# Design review: a minibinder for an Anaerolineales thioesterase

Target, a thioesterase from Anaerolineales (possibly a single domain of it): MVVNTVLPKILESTAVIRFQDCDPFGHLNNARYVDYFMNARTDQLQAHYDFNIFAVGQEIDSNWVVSKTEIAFLLPAMLMESVRIQTQLIWTTQRKLVVEGIMLDATGRQIKSVAWVEFTFVNLANGRPASHTEELMELFHAVQVSNIYENSTFDERIAQLRQVQRQKRREQAAEAKAYA

Starting design, a minibinder of 75 residues: TETYYYQISPRFTVEIEKPKNDDDDDDDYYYIARFEYDYDGDDDDYDDDDDGDGSILGRQALYIYFIKYFLSLLR

Predicted starting complex, target first:
Amino acid sequence: MVVNTVLPKILESTAVIRFQDCDPFGHLNNARYVDYFMNARTDQLQAHYDFNIFAVGQEIDSNWVVSKTEIAFLLPAMLMESVRIQTQLIWTTQRKLVVEGIMLDATGRQIKSVAWVEFTFVNLANGRPASHTEELMELFHAVQVSNIYENSTFDERIAQLRQVQRQKRREQAAEAKAYA
Amino acid sequence: TETYYYQISPRFTVEIEKPKNDDDDDDDYYYIARFEYDYDGDDDDYDDDDDGDGSILGRQALYIYFIKYFLSLLR
Repeated sequence: MVVNTVLPKILESTAVIRFQDCDPFGHLNNARYVDYFMNARTDQLQAHYDFNIFAVGQEIDSNWVVSKTEIAFLLPAMLMESVRIQTQLIWTTQRKLVVEGIMLDATGRQIKSVAWVEFTFVNLANGRPASHTEELMELFHAVQVSNIYENSTFDERIAQLRQVQRQKRREQAAEAKAYA
Repeated sequence: TETYYYQISPRFTVEIEKPKNDDDDDDDYYYIARFEYDYDGDDDDYDDDDDGDGSILGRQALYIYFIKYFLSLLR
């Protein structure tokens, strides 16, 4: 059923930064950013792909564990701020996935954080790497965004994203001035 | 740019990097953190007498704990 429709590749949701996740200065604790990214991705997968990662684990006794995390902290997220969280699958192998997450302010002009999270598919009974099923690989190939993971290091990606955001801010400022 | 490497255990590495932030006249830095756990290593000995702490779920829990610990130390 999923392969019969065109699926969006870049997924987005919003989140509100909660009191219990902040330090005494009202900034999202650095340790909590990963939780916001993962919760957002899980919700987005269900909403856009009808994909429940917990159901997969029960059906085939396998699931994904995090094997590598790269994360950049560019601007603080604030208590009660509504942030936008964009995610996309940027790399797939028979046994691994890499997902890019970008946390933005509500206007989209400020990147707060970027993450690359690598997952390894494992058999839960024996703890060894497992291969994705044919059905899973069909989904991943349908939604993977190419030419990000292959063409840049994480550091280079951060620089690219910041440059794109600077250009976007310049264009929005010019448009707003034209209407004033 | 300052880079700090930590070998937490034979399978778990951490790298902290402080690239210079050059968006304006400020010379401030920002952080990149990298965490890697090798699930593919040759530790078959743990699998032979699995009592829980060496289980895949136990290893994942420790990985998450140490990621959060290290990230909480960044300013």

The structures and binding effects described here are all computational predictions, not measurements.

The site centered on an exposed strand of the target, from Val65 to Phe73. The binder's third strand lay alongside it, with Tyr31, Ala33, Phe35 and Tyr37 making backbone hydrogen bonds to target Phe73, Ile71, Thr69 and Ser67, respectively. On one side, the binder's helix ran from the target loop at Gly127 toward target Asn30 and Ala31. On the other, binder side chains met the target helix bearing Phe154, Asp155, Ile158 and Arg162.

Each variant was made from, and compared with, the best design up to that point, called the working design.

## 1. Tyr30→Phe

Binder Tyr30, in the loop before the third strand, rested against target Leu74, Ile158 and Arg162. Removing its hydroxyl left computed binding about level, and the starting design stayed in place. Phenylalanine met the same residues, which suggests that the ring provided the contact. Elsewhere, gains and losses may have offset each other: binder Tyr31 gained a hydrogen bond to target Asn30, for example, while binder Asn21 lost one to target Arg162.

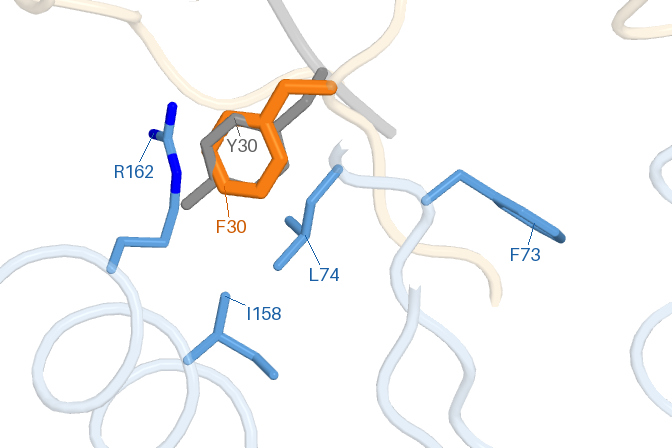
Tyr30→Phe near target Phe73, Leu74, Ile158 and Arg162, with the old side chain in gray, the new one in orange and target residues in blue. Throughout, dashed lines are the polar contacts of just the one model drawn; the discussion ignores those that don't recur across predictions.

## 2. Glu36→His

Glu36, on the binder's third strand, lay against target Lys68. Histidine here was predicted to be harmless but no improvement, and was not kept. It leaned on the same lysine. The glutamate had formed no salt bridge there, so its charge was probably doing little.

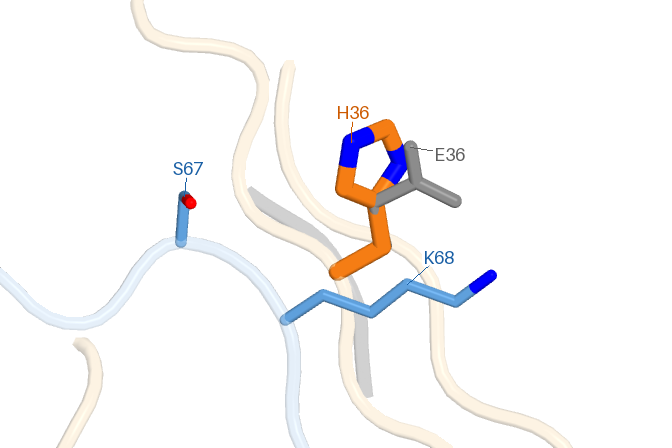
Glu36→His beside target Ser67 and Lys68.

## 3. Phe35→Trp, Asp40→Glu and Leu71→Ser

In the binder, strand residue Phe35 covered target Thr69, loop residue Asp40 grazed target Lys96 and Pro129, and helix residue Leu71 sat against target Asn30, Ala31 and Phe73. The variant with all three changes was a poorer predicted binder and was dropped.

Trp35 extended to target Ile71, and Glu40 formed a salt bridge with target Lys96, but Ser71 fell short of target Phe73. Nearby, binder Lys68 lost its salt bridge to target Asp35, and binder Leu74 its backbone hydrogen bond to target Asn30. A loosened helix end is a plausible cause, though the changes were not separated.

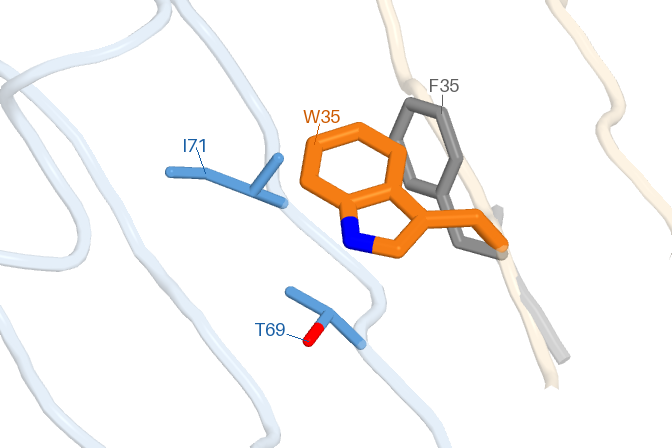
Phe35→Trp with target Thr69 and Ile71.

## 4. Ile67→Met

Ile67, in the binder's helix, made only glancing contact with target Thr69. Computed binding went up with methionine, and this variant became the working design. Met67 settled against both Thr69 and Val34 of the target. Its flexible, unbranched chain probably filled space that isoleucine could not, and the gain came even though binder Asn21 lost its hydrogen bond to target Arg162.

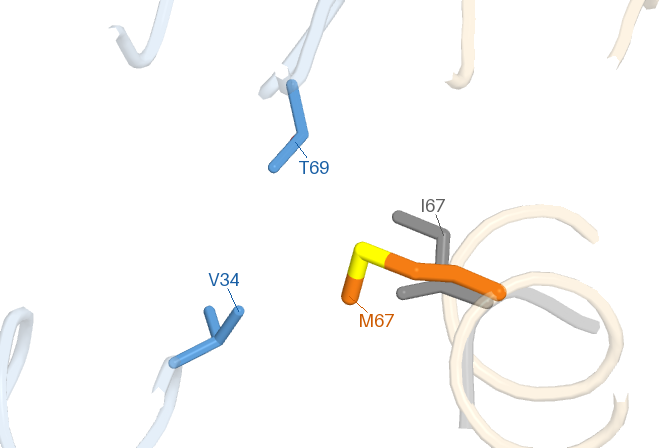
Ile67→Met with target Val34 and Thr69.

## 5. Leu71→Phe

Near the end of the binder's helix, Leu71 fitted against target Asn30, Ala31 and Phe73. Phenylalanine was predicted to weaken binding, so leucine stayed. The ring reached the same residues, but binder Phe35 lost side-chain contact with target Thr69, and binder Leu74 with target Phe73. The space seemed to suit leucine's size, with a bulkier group disturbing its neighbors.

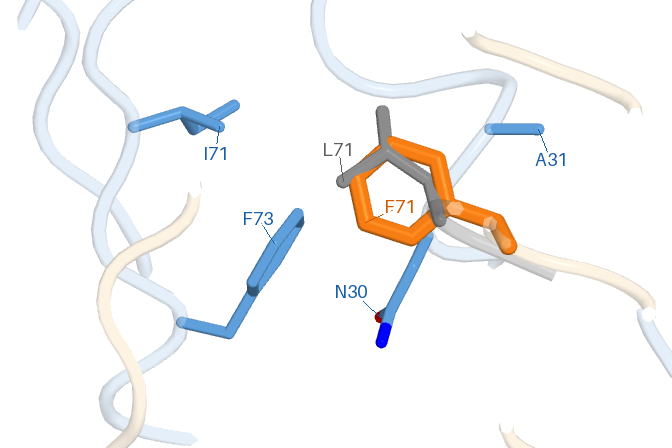
Leu71→Phe among target Asn30, Ala31, Ile71 and Phe73.

## 6. Glu17→Lys

Glu17, on the binder's second strand, sat close to the similarly charged target Asp155. Reversing its charge was computed to be unfavorable, and the change was discarded. Lys17 did form a salt bridge with Asp155. However, binder Glu15 now lay near that aspartate, and binder Phe35 lost its packing against target Thr69. Binder Arg34 already paired with Asp155 in the starting design, so another positive partner may have offered too little to pay for the rearrangement.

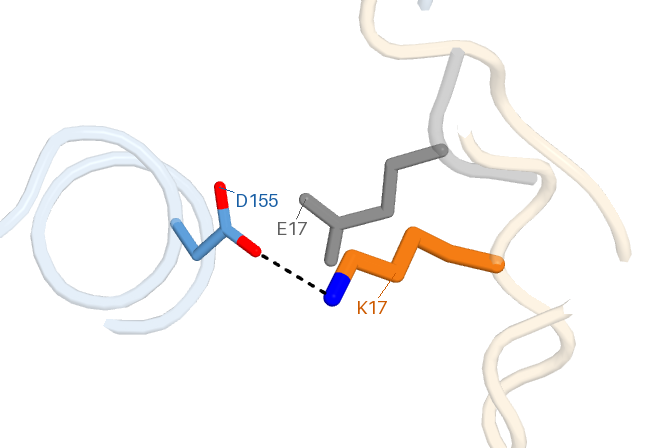
Glu17→Lys near target Asp155, with the old binder superimposed on the new pose.

## 7. Tyr31→Trp

Tyr31 began the binder's third strand and was hydrogen bonded, backbone to backbone, with target Phe73. The tryptophan variant was a better predicted binder and became the working design, now carrying Trp31 and Met67. The backbone bond persisted and no new contact appeared, so the contacts did not explain the gain.

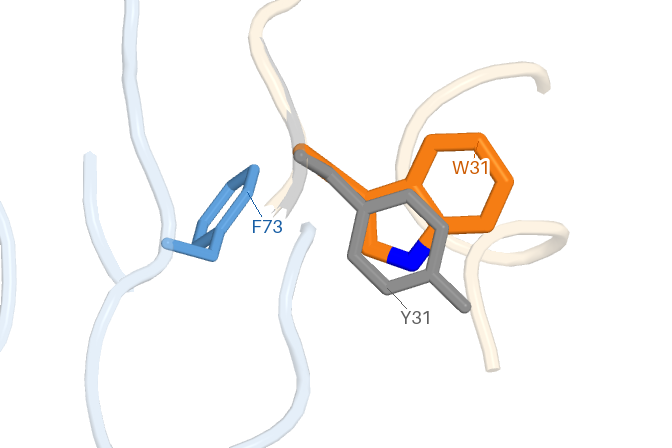
Tyr31→Trp beside target Phe73.

## 8. Leu71→Glu

This change placed an acid where binder Leu71 met target Asn30, Ala31 and Phe73. Computed binding went down sharply, and the variant was set aside.

The binder shifted on the target. Glu71 left Ala31 and Phe73 for target Asn29 and Asn30, ending up near the negative charge of target Asp23. Binder Lys68 lost its salt bridge to target Asp35, and binder Leu74 let go of target Asn30 and Phe73. Lost hydrophobic contact and charge repulsion probably both contributed. Together with the serine and phenylalanine variants, this pointed to a need for a medium-sized nonpolar side chain.

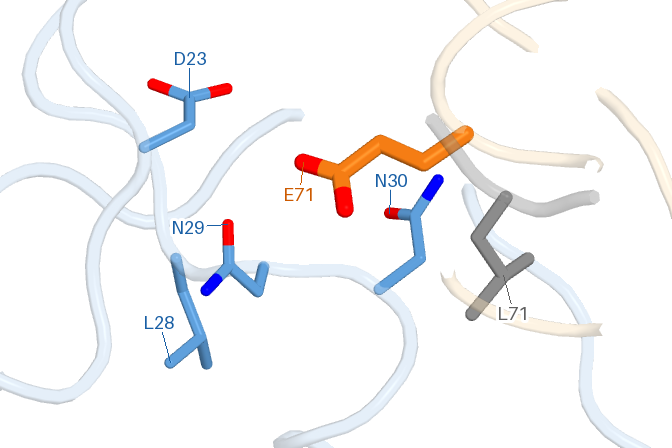
Leu71→Glu near target Asp23, Leu28, Asn29 and Asn30, with the old binder superimposed on the new pose.

## 9. Asp40→Glu

In the working design, binder loop residue Asp40 had come to form a salt bridge with target Lys96. Lengthening it made no clear difference to predicted binding, and aspartate was retained. Glu40 kept the bridge and added contact with target Pro129, so either acid apparently served. This made it a less likely culprit in variant 3.

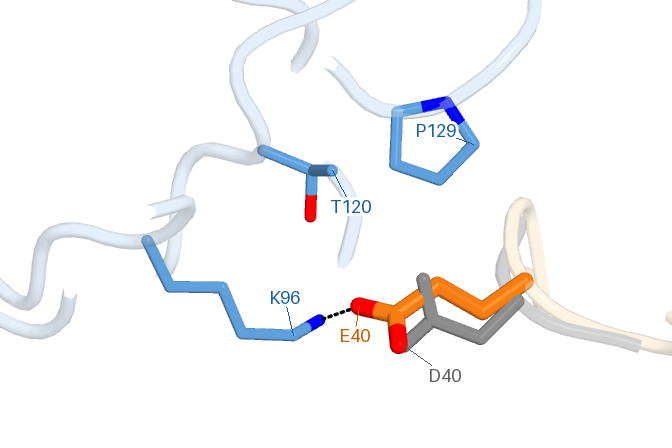
Asp40→Glu near target Lys96, Thr120 and Pro129.

## 10. Asn21→Ile

Asn21, in a binder loop, by now only brushed target Arg162. Isoleucine was computed to be neutral, and the working design stood. Ile21 made fuller contact with the arginine, whose long side chain offers some nonpolar surface, but that seemed to be worth little on its own.

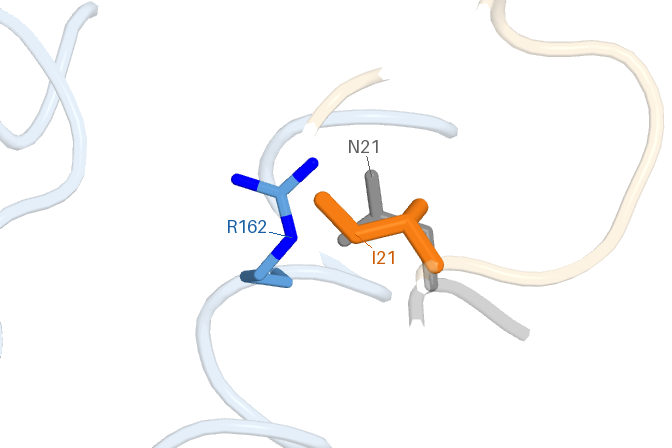
Asn21→Ile beside target Arg162.

## 11. Phe35→Ser, Glu36→Ser and Asp42→Trp

On the binder's third strand, Phe35 lay against target Thr69 and Glu36 against target Lys68, while loop residue Asp42 had no lasting target contact. Together the changes were predicted to be very harmful, and none was kept.

Ser35 preserved the backbone hydrogen bond to Thr69 but not the side-chain packing, and binder Tyr63 lost its bond to the Thr69 backbone. Ser36 still touched Lys68, and Trp42 only skimmed target Gly127. Removing the ring at 35 may have hollowed out the center of the interface, although no variant tested that alone.

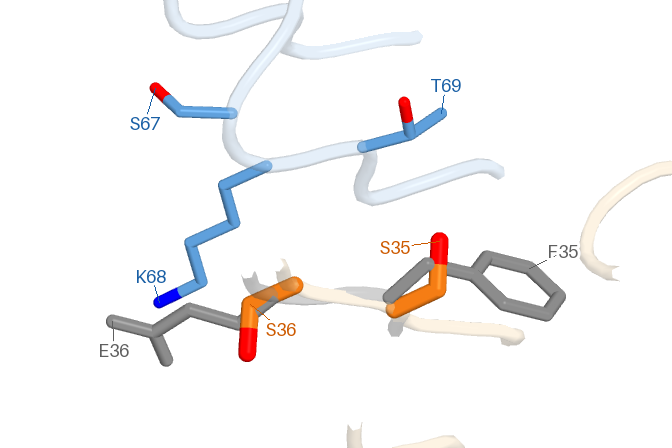
Phe35→Ser and Glu36→Ser along target Ser67, Lys68 and Thr69.

## 12. Tyr39→Trp

Just beyond the binder's third strand, Tyr39 rested on target Val65 and Ser67. With tryptophan, computed binding hardly moved, so tyrosine remained. The larger ring also reached target Thr120 and Val122, and binder Ile56 gained contact with target Leu124. There was evidently room here, but filling it brought no clear predicted benefit.

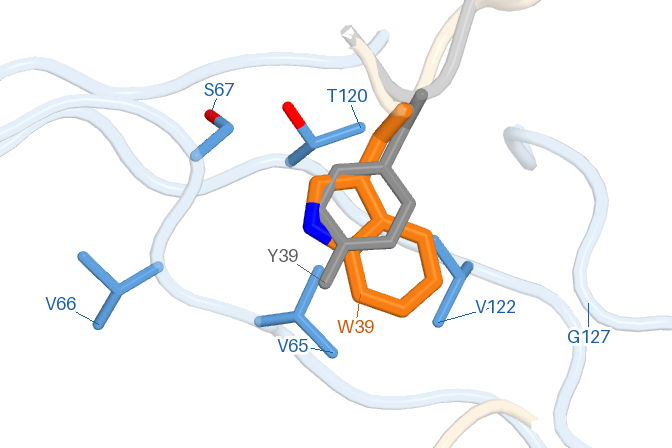
Tyr39→Trp near target Val65, Ser67, Thr120 and Val122.

## 13. Tyr63→Glu

From the binder's helix, Tyr63 lay against target Val66 and hydrogen bonded to both the backbone and side chain of target Thr69. Glutamate was predicted to weaken binding and was not adopted. It made only marginal contact with Val66 and no bond to Thr69, and binder Gln60 lost its hydrogen bond to the Val66 backbone. Glutamate can accept hydrogen bonds, but probably lacked the reach and nonpolar surface needed here.

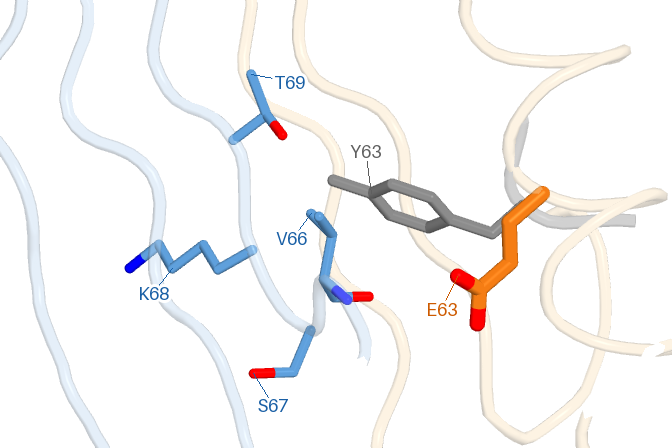
Tyr63→Glu facing target Val66 through Thr69.

## 14. Asn21→Ile, Asp23→Pro and Met67→Leu

In a binder loop, Asn21 lightly touched target Arg162 and Asp23 formed a salt bridge with target Arg166. In the binder's helix, Met67 contacted target Val34 and Thr69. The combination was computed to be favorable, and all three changes entered the working design.

Ile21 lay against Arg162, Pro23 had no lasting target contact, and Leu67 kept Thr69 but gave up Val34. These contacts did not account for the gain. Because Ile21 alone had been neutral, the benefit probably involved the other changes or their interplay. Proline may have stiffened the loop, and leucine suits helices well, but neither was tested separately.

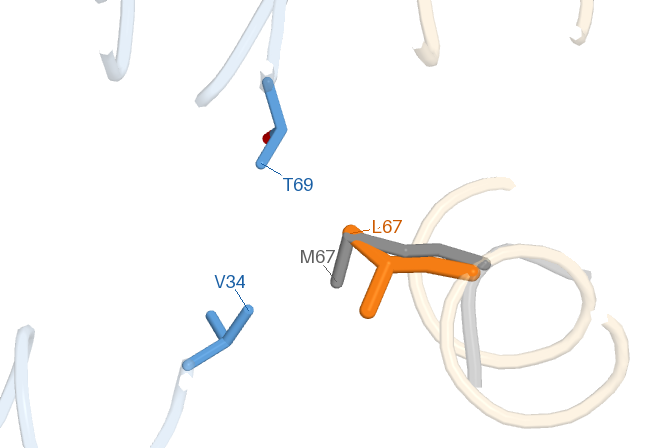
Met67→Leu with target Val34 and Thr69.

## 15. Asp43→Pro

Asp43 sat in the long acidic loop of the binder, without a persistent partner on the target. The proline variant was neither a better nor a poorer predicted binder, and was not carried forward. Pro43 touched target Arg128, a peripheral contact that seemingly added little.

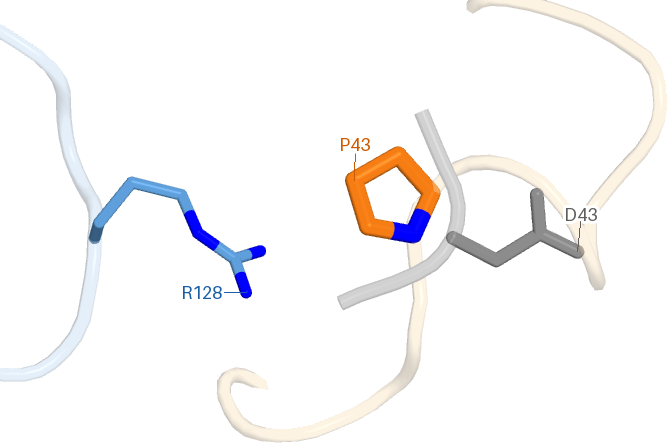
Asp43→Pro beside target Arg128.

## 16. Tyr63→Thr

Binder Tyr63 still bridged target Val66 and Thr69 through packing and hydrogen bonds. Computed binding went down with threonine, and tyrosine was kept. Thr63 made no lasting contact with the target, and binder Gln60 again lost its bond to the backbone of target Val66. As with glutamate, the likely problem was reach: a hydroxyl was of little use without the ring to carry it to the target strand.

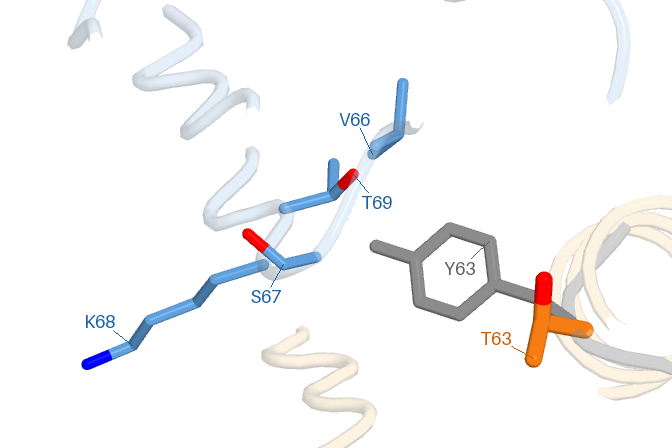
Tyr63→Thr facing target Val66 through Thr69.

## 17. Asp50→Gln

Asp50, further along the binder's acidic loop, did not engage the target consistently. Removing its charge had no evident effect on predicted binding, and the working design was unchanged. Gln50 stayed clear of the target too, which probably explains the indifference.

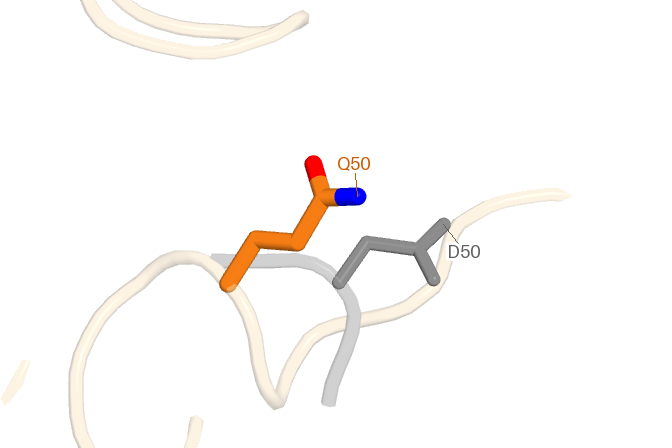
Asp50→Gln, with no target residue close enough to be drawn.

## 18. Ile56→Val

Early in the binder's helix, Ile56 nestled against target Val122, Leu124 and Gly127. Shortening it was predicted to be harmless, though not helpful, and isoleucine stayed. Val56 kept Val122 and Gly127 but lost Leu124, suggesting that this last contact was dispensable.

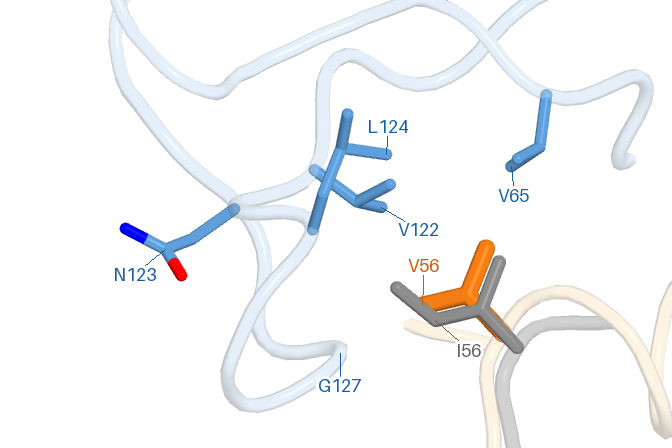
Ile56→Val near target Val65, Val122, Leu124 and Gly127.

## The final design

The best design overall was variant 14: TETYYYQISPRFTVEIEKPKIDPDDDDDYYWIARFEYDYDGDDDDYDDDDDGDGSILGRQALYIYFLKYFLSLLR

It differed from the start by Asn21→Ile, Asp23→Pro, Tyr31→Trp and Ile67→Leu. It was a far better predicted binder than the starting design, and its interface was modelled with confidence.

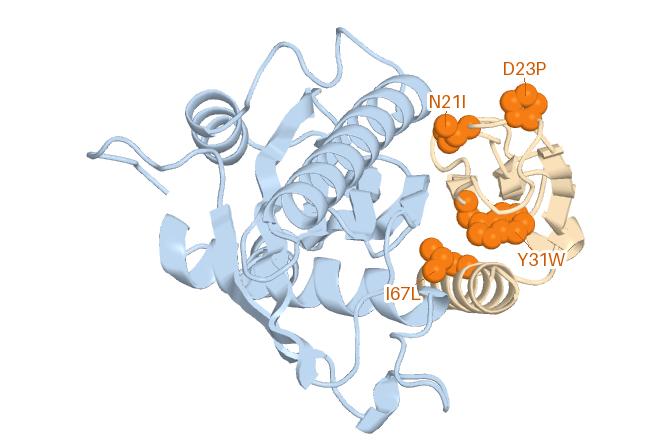
The final complex, with the target in pale blue, the binder in pale orange and side chains that differ from the start as orange spheres.

## What this target wants from a binder

The predictions favor a binder strand paired with target Ser67 through Phe73, using the backbone at binder positions 31, 33, 35 and 37, with a helix alongside. On the strand, they favor tryptophan over tyrosine at 31 and, less certainly, an aromatic ring at 35 over target Thr69.

In the binder's helix, they favor tyrosine at 63, spanning target Val66 and Thr69, and leucine at 71, against target Asn30, Ala31 and Phe73. Position 67 suits a nonpolar side chain that reaches target Thr69: methionine improved on isoleucine, and leucine served in the best design, arriving with Ile21 and Pro23. Binder Arg34, Gln60 and Lys68 supplied polar contacts but were never varied.

The edges were more forgiving in the predictions, accepting either ring tried at binder positions 30 and 39, either acid at 40, histidine at 36, valine at 56, and the single changes at 43 and 50. Extra contact there did not by itself raise computed binding. The predictions argue against an acid or a bulky ring at 71, shorter polar residues at 63, and lysine at 17 despite its salt bridge. More tentatively, they also disfavor serine at 35 or 71.